# Reading a minibinder interface on a copper-binding protein

A methionine sits at the centre of this site, where a loop runs into a strand, with another methionine close by on either side. The target is a copper-binding protein from Betaproteobacteria, and the binder is an 84-residue, three-helix miniprotein. All structures and binding effects here are computed, not measured, and may be mistaken.

Target: MKSLVKAVLAASLVLSSATAVYAESAPSTANADASMSSGEVKKVDKSAGKMTIKHGPLKNLGMDGMTMVFRVKDAGMLDQVKVGDKIHFVAEEPNGQLTVTQLEKQQ

Starting binder: SNEGLSPAERAERHDREIQRLVLPFYWILQALRRKYRDDPKKQRLISEIEDRLADLHLRAEAEMMPLEEVIREFEGMIREFFAN

Folding the sequences together gives this model.
């Protein structure tokens, strides 16, 4: 129990240092409509340019389905959705920040 | 340093730091889902922690939380998970 908590803390500190280096040397390949994912909008913060999505797998990023916070590429995307909407979207990680780059609302 | 950064630039730098910090937290939760895949109670707890982590992520950015405080809150969630 204590060792897992200490591992979380240590991993966080090491990753923070290491991600600064990786962010400089590892540009993302950012163009895959075939990577379109499904999700449900859980929260919209228009003033911050962010949304929270409960999403299915993000294959282009190697992530399982979960609930995460995303920035949006274009603030107008946030005007197209509301909490509870089902969406298809592309997420990318330009400059190390998870960002919705394409968004379409499901009817 | 923060010298010469606008408030918006400081917030954006802090947001990147928060995201870099919380991504490993999500990876830990994914590992726990795999480890406890046959334990429905643990799966429900992990899902609750995921929701709390997403809320913590937004609050950390909105309130400009110190990174140490974010770590402490996630540690608390993990302690609760293993206490049950």

That central methionine is target Met66. Each trial makes substitutions in the parent, the best binder so far, and is compared with it.

## Target Met66 and the binder's outer surface

Trial 1 is A31R+D39N+E50D. Binder Glu50 rests against target Met66, while Ala31 and Asp39 have no lasting partner. Predicted affinity is about the same, so the parent stays. In a shifted pose, Asp50 hydrogen-bonds to target Thr67, and the other two positions remain free.

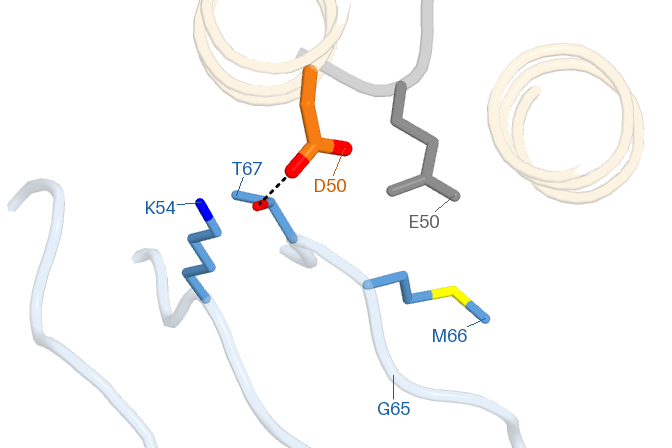
E50D, with the old side chain in gray, the new one in orange, and target Lys54, Gly65, Met66 and Thr67 in blue. Throughout, dashed lines are the polar contacts of just the one model drawn; some don't hold up in repeat predictions, and the text doesn't count them.

## Helix 3 and the target's N-terminus

Trial 2, F82L, replaces a phenylalanine with no steady hold on the target. The modelled interface is no better or worse. Leu82 only grazes target Met1 and Val5, probably too lightly to matter.

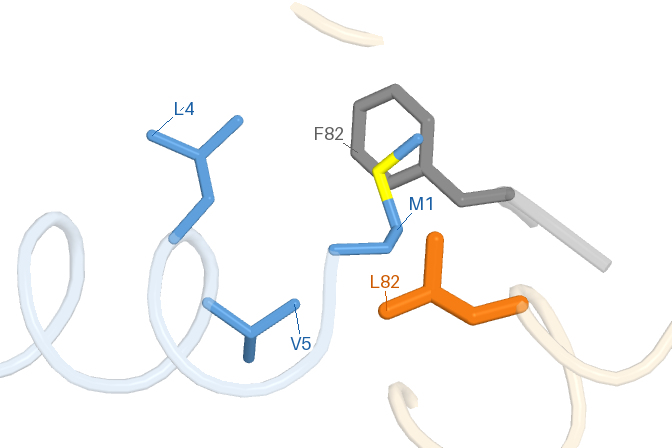
F82L beside target Met1, Leu4 and Val5.

In trial 3, I71F enlarges an isoleucine that brushes target Leu9. This is expected to make little difference. The ring finds no stable contact, although the binder shifts and its Glu50 gains a hydrogen bond to the backbone of target Thr67.

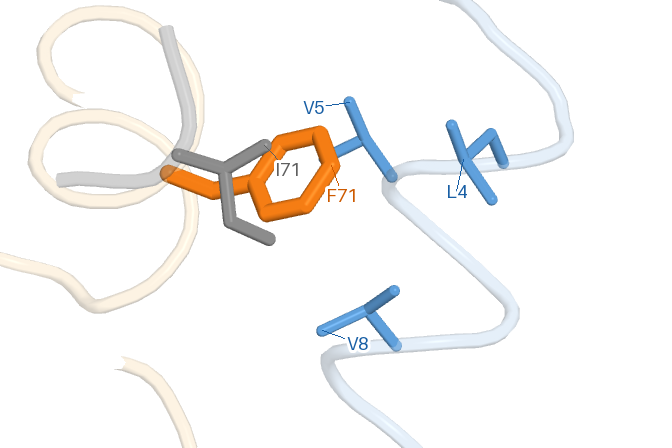
I71F near target Leu4, Val5 and Val8, with the old binder laid onto the new pose.

## The middle of helix 1

Trial 4, P24A, replaces a proline that makes no regular contact with the target. Predicted affinity increases greatly, and this variant becomes the parent. Ala24 packs against target Leu15 and the pose shifts: binder Val22 meets target Met68, which binder Tyr26 leaves, and binder Gln19 hydrogen-bonds to target Glu93. Proline lacks the amide hydrogen that a helix uses for backbone bonding, so removing it plausibly lets helix 1 sit better.

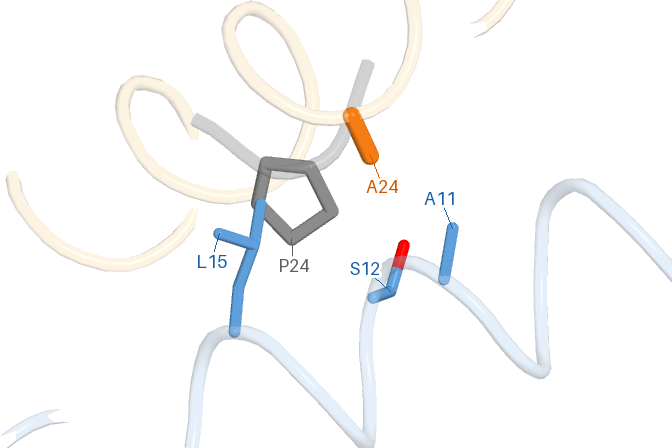
P24A facing target Ala11, Ser12 and Leu15.

Trial 5, A24L, enlarges the alanine lying on target Leu15. Predicted affinity holds steady, and alanine is retained. Leu24 reaches target Val8 and Ser12, but contacts elsewhere lapse, including the salt bridge from binder Asp55 to target Lys43. Since both side chains serve, the earlier gain probably reflects the loss of proline.

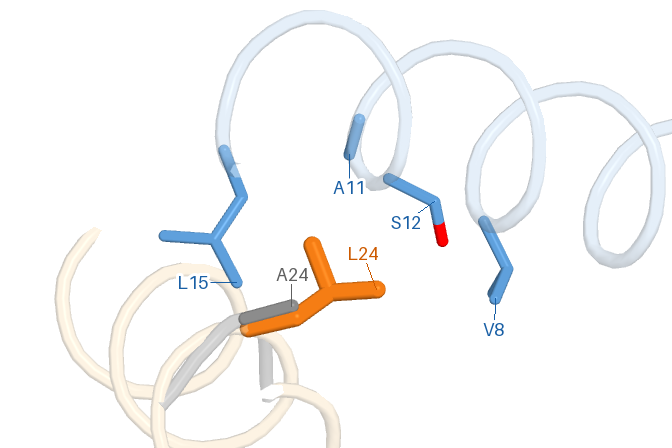
A24L with target Val8, Ala11, Ser12 and Leu15.

## The target strand and its surroundings

Trial 6 makes A54H in helix 2, where alanine lies against target Thr67. The substitution is expected to hurt badly. No reliable binding pose emerges, which suggests that an imidazole ring cannot fit where the helix closely approaches the strand.

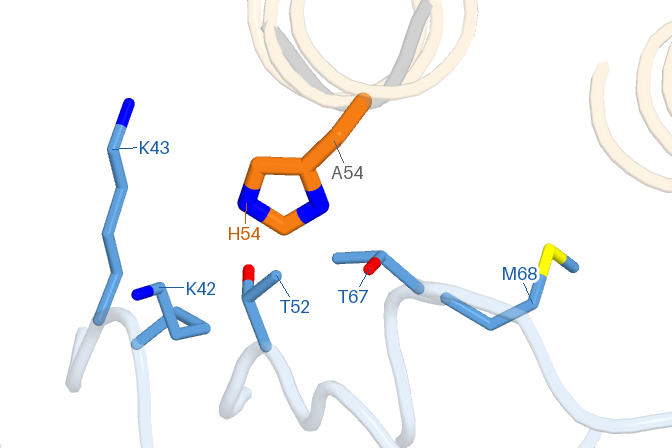
A54H laid onto the earlier design's pose, near target Lys43, Thr52, Thr67 and Met68.

Trial 7 combines D15A+L23G+E75D. Binder Asp15 forms salt bridges with target Lys50 and Arg71, binder Leu23 covers target Met66 and Met68, and binder Glu75 has no consistent partner. Predicted affinity decreases sharply, and the binder cannot be placed with confidence. Lost charge pairing, lost hydrophobic packing and a helix loosened by glycine could all contribute.

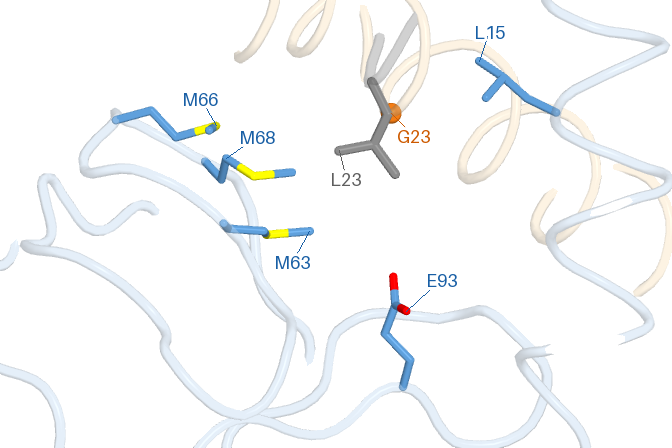
L23G among target Leu15, Met63, Met66, Met68 and Glu93.

Trial 8, R20F, swaps an arginine that skims target Leu15. The modelled interface is about as good as before. Phe20 touches that leucine just as lightly, so the ring apparently buries little surface.

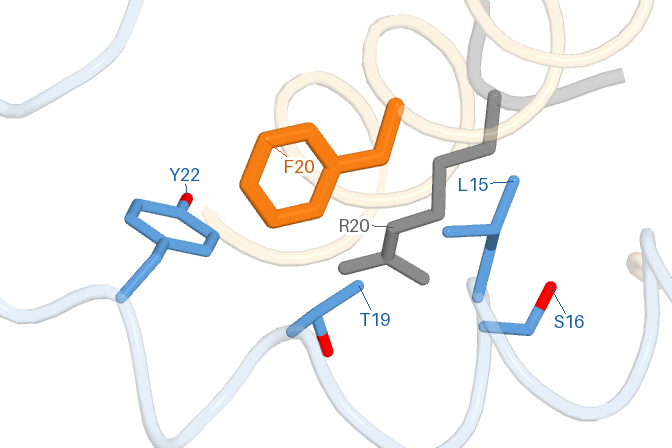
R20F near target Leu15, Ser16, Thr19 and Tyr22.

In trial 9, H57F alters a histidine seated on target Met68 and Val69. The modelled interface deteriorates severely, leaving no dependable pose. Phenylalanine is somewhat larger and has no polar ring atoms, so histidine's size or polarity may matter here.

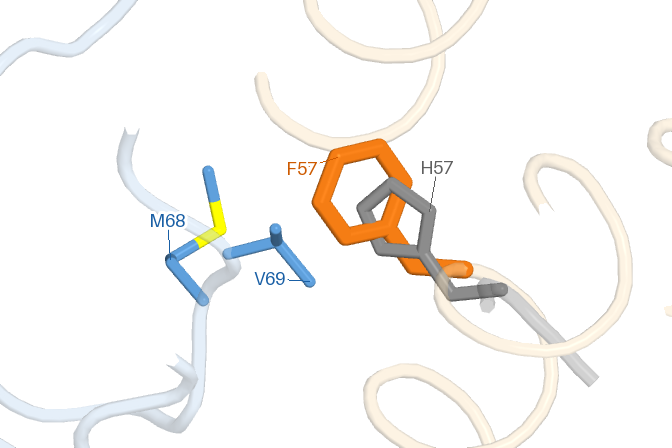
H57F against target Met68 and Val69.

## Helix 1 and the loop around target Gln97

Trial 10, R16K, exchanges an arginine lying along target Gly96 and Gln97. Predicted affinity hardly moves. In a shifted pose, Lys16 keeps the Gln97 contact and hydrogen-bonds to the backbone of target Asn95, a gain perhaps offset by contacts lost at binder Asp55 and Phe82.

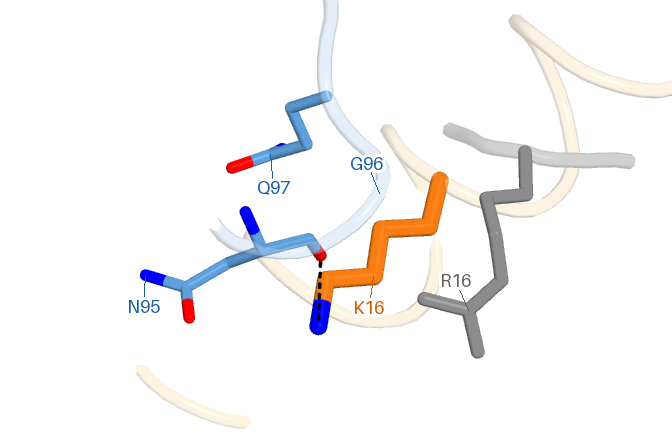
R16K beside target Asn95, Gly96 and Gln97.

Trial 11, E12D, shortens a glutamate that only just reaches target Gln97. It is expected neither to help nor to hurt. Asp12 gains a salt bridge to target Arg71 and bonds through its backbone to Gln97, while binder Gln19 and Phe82 lose some packing. An attractive new contact need not improve the whole interface.

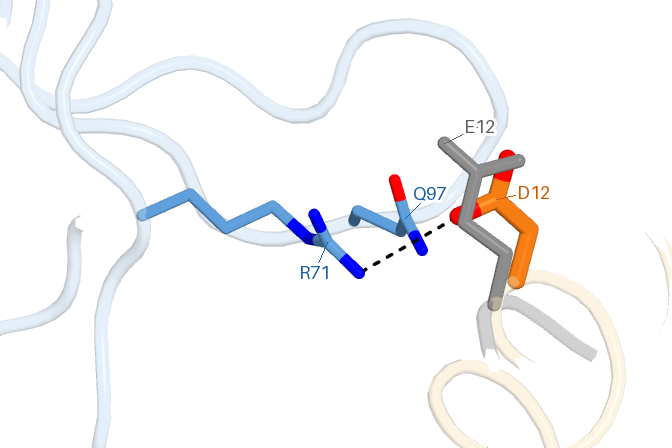
E12D with target Arg71 and Gln97.

Trial 12 is R20M+V22M+A54R. In the parent, Arg20 grazes target Leu15, Val22 rests on target Met68 and Ala54 on target Thr67. Predicted affinity decreases steeply, and no trustworthy pose remains. Crowding at position 54 would agree with trial 6, although the methionines may share the blame.

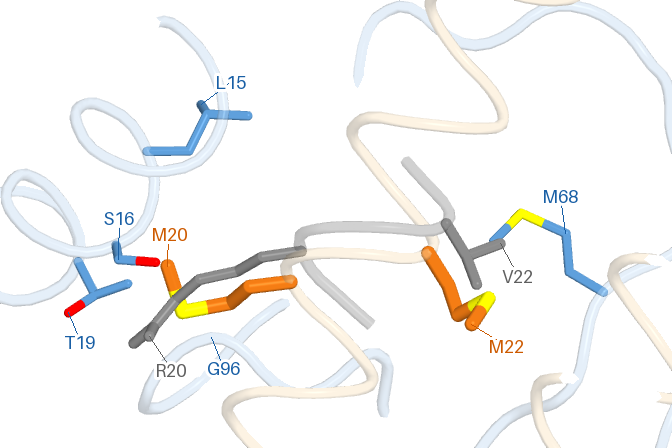
R20M and V22M near target Leu15, Ser16, Thr19, Met68 and Gly96.

Trial 13, F25D, replaces a ring with no sustained target contact. The modelled interface deteriorates. Asp25 has no partner either, yet binder Arg16 and Gln19 lose contacts around target Gly96, while binder Tyr26 and Gln30 gain others. The effect seems indirect: phenylalanine may support the binder's fold, and aspartate is a poor helix former.

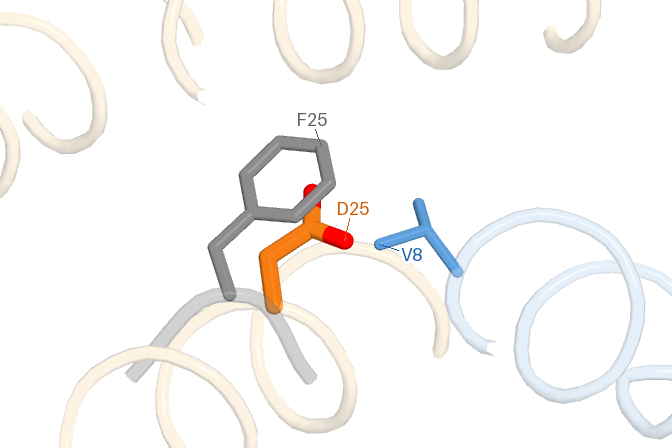
F25D with target Val8.

Trial 14 brings together Q19A+I46G+F82L. Binder Gln19 hydrogen-bonds to target Glu93 and the backbone of target Gly96 and Leu98, and lies against Gln97 and Leu98. Binder Ile46 has no steady partner, and Phe82 now sits on target Met1 and Leu4. Predicted affinity increases, and all three substitutions pass into the parent.

Ala19 keeps only the contact with target Gln97, and Gly46 and Leu82 make no lasting ones. As the pose shifts, binder Arg20 reaches target Gly96 and the Asn95 backbone, and binder Leu23 meets target Leu98, though binder Asp15 loses its salt bridge to target Arg71. A smaller residue 19 may let the helix settle against the loop, but no variant isolates that effect.

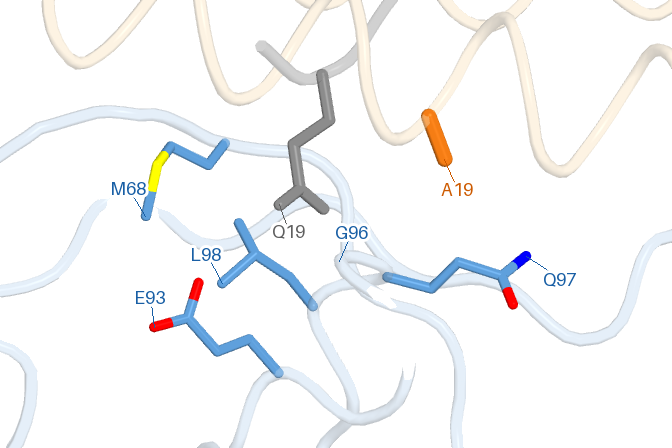
Q19A among target Met68, Glu93, Gly96, Gln97 and Leu98.

## Helices 1 and 2 across the strand and loops

Trial 15, D51F, replaces an aspartate in faint contact with target Thr67. Predicted affinity is essentially unchanged. Phe51 packs against that threonine, but a small, partly polar residue probably offers a ring little reward.

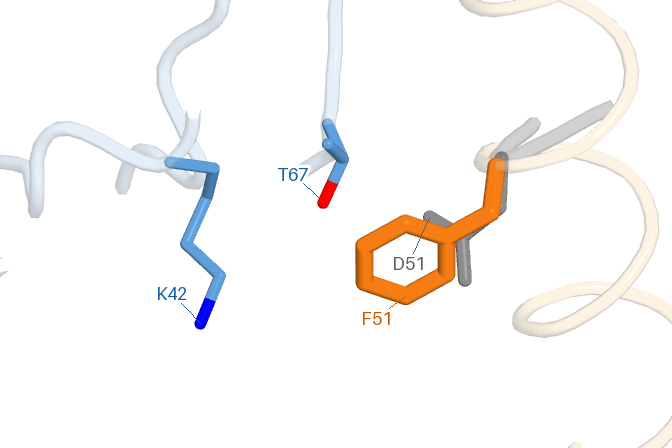
D51F beside target Lys42 and Thr67.

Trial 16, R20A, trims the arginine that now bonds to the backbone of target Asn95 and lies on Gly96. This is expected to hurt. Ala20 cannot make the hydrogen bond and scarcely reaches Gly96. Arginine was replaceable in trial 8, so its value appears to depend on the new pose.

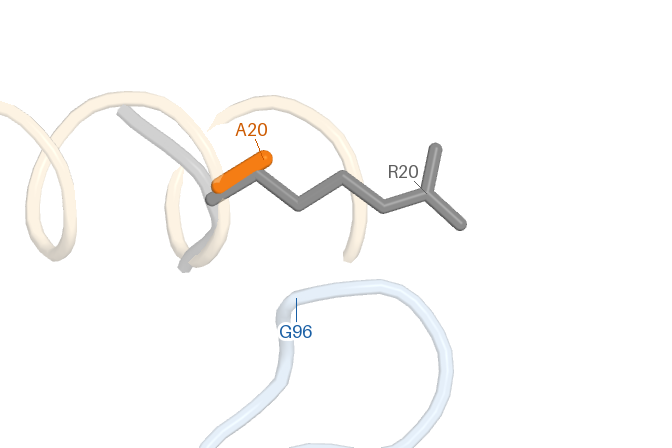
R20A near target Gly96, with the old binder laid onto the new pose.

Trial 17, E50S, changes a glutamate that packs against target Met66 and hydrogen-bonds to the backbone of target Thr67. The modelled interface improves greatly, and the variant becomes the parent. Ser50 preserves both interactions. Around it, binder Tyr26 gains target Met63, binder Arg33 bonds to the backbone of target Gly65, and binder Asp51 bonds to target Thr67.

A small, neutral hydroxyl plausibly allows a closer fit without the cost of burying a charge. That would also explain why aspartate, shorter than glutamate but still charged, brings no gain in trial 1, albeit in a different parent.

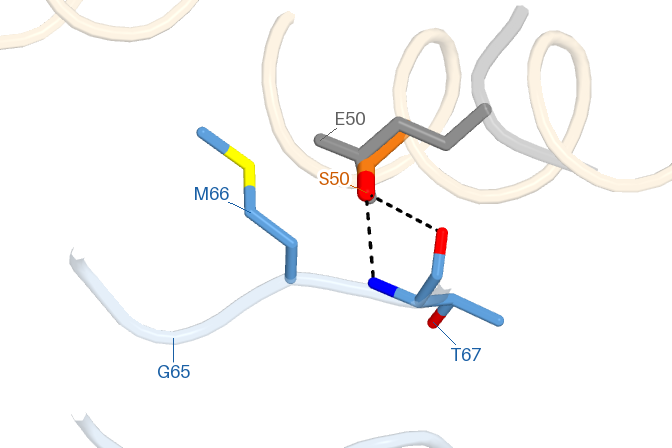
E50S against target Gly65, Met66 and Thr67.

Trial 18 is R16D+Y26M+Q30M. Binder Arg16 rests on target Gln97. Binder Tyr26 spans target Met63, Met66, Thr67 and Met68 and bonds to the Thr67 backbone. Binder Gln30 lies on target Met63 and Asp64 and bonds to the backbone of target Gly62 and Asp64. Predicted affinity decreases greatly, so the parent stays.

Asp16 pairs with target Arg71 and hydrogen-bonds to target Gln97. Both new methionines still pack against the target's methionines, but their side chains make no bonds to its backbone, and binder Arg20 and Arg33 lose theirs too. Greasy contact probably cannot replace these polar anchors, though the three effects cannot be separated.

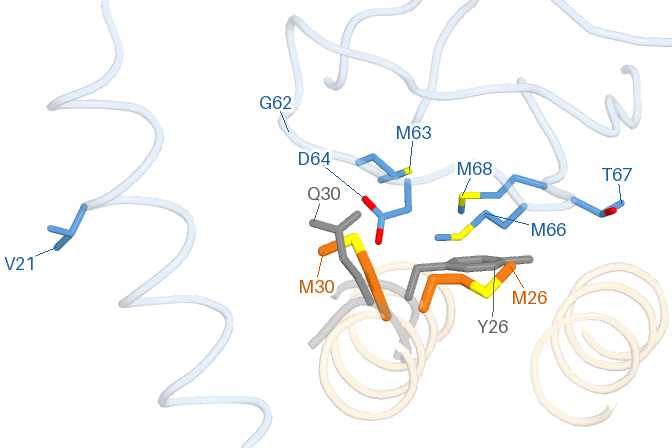
Q30M and Y26M with target Gly62, Met63, Asp64, Met66, Thr67 and Met68.

## The whole interface

The best design comes from trial 17 and carries Q19A+P24A+I46G+E50S+F82L. It is predicted to bind far better than the start, with a confidently modelled interface.

Final binder: SNEGLSPAERAERHDREIARLVLAFYWILQALRRKYRDDPKKQRLGSEISDRLADLHLRAEAEMMPLEEVIREFEGMIREFLAN

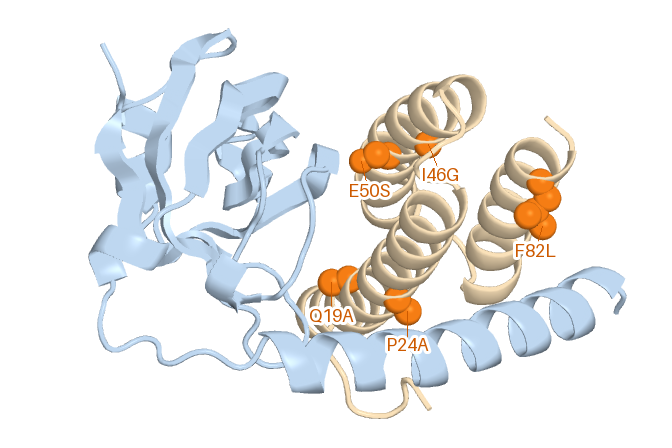
The final complex, with the target pale blue, the binder pale orange, and side chains that differ from the start as orange spheres.

The predictions favor a binder that covers the target's methionines while hydrogen-bonding to the nearby backbone. In the binder, that means aromatic Tyr26 and Trp27, hydrophobic Leu29, polar Gln30 and Arg33, and a small, neutral Ser50. Along the target strand, they favor a small Ala54 and a retained His57, with Leu58 alongside. Binder Arg16, Ala19, Arg20 and Leu23 hold the target loop from Asn95 to Leu98, where position 20 benefits from a long hydrogen-bond donor. Binder Arg34, Asp55 and Glu61 complement the charges of target Asp64, Lys43 and Lys50, respectively.

The predictions disfavor proline at binder position 24, aspartate at 25, bulk at 54 and phenylalanine at 57. On the weaker evidence of combined substitutions, they also argue against stripping Asp15 and Leu23, or trading the hydrogen bonds of Tyr26 and Gln30 for hydrophobic packing alone.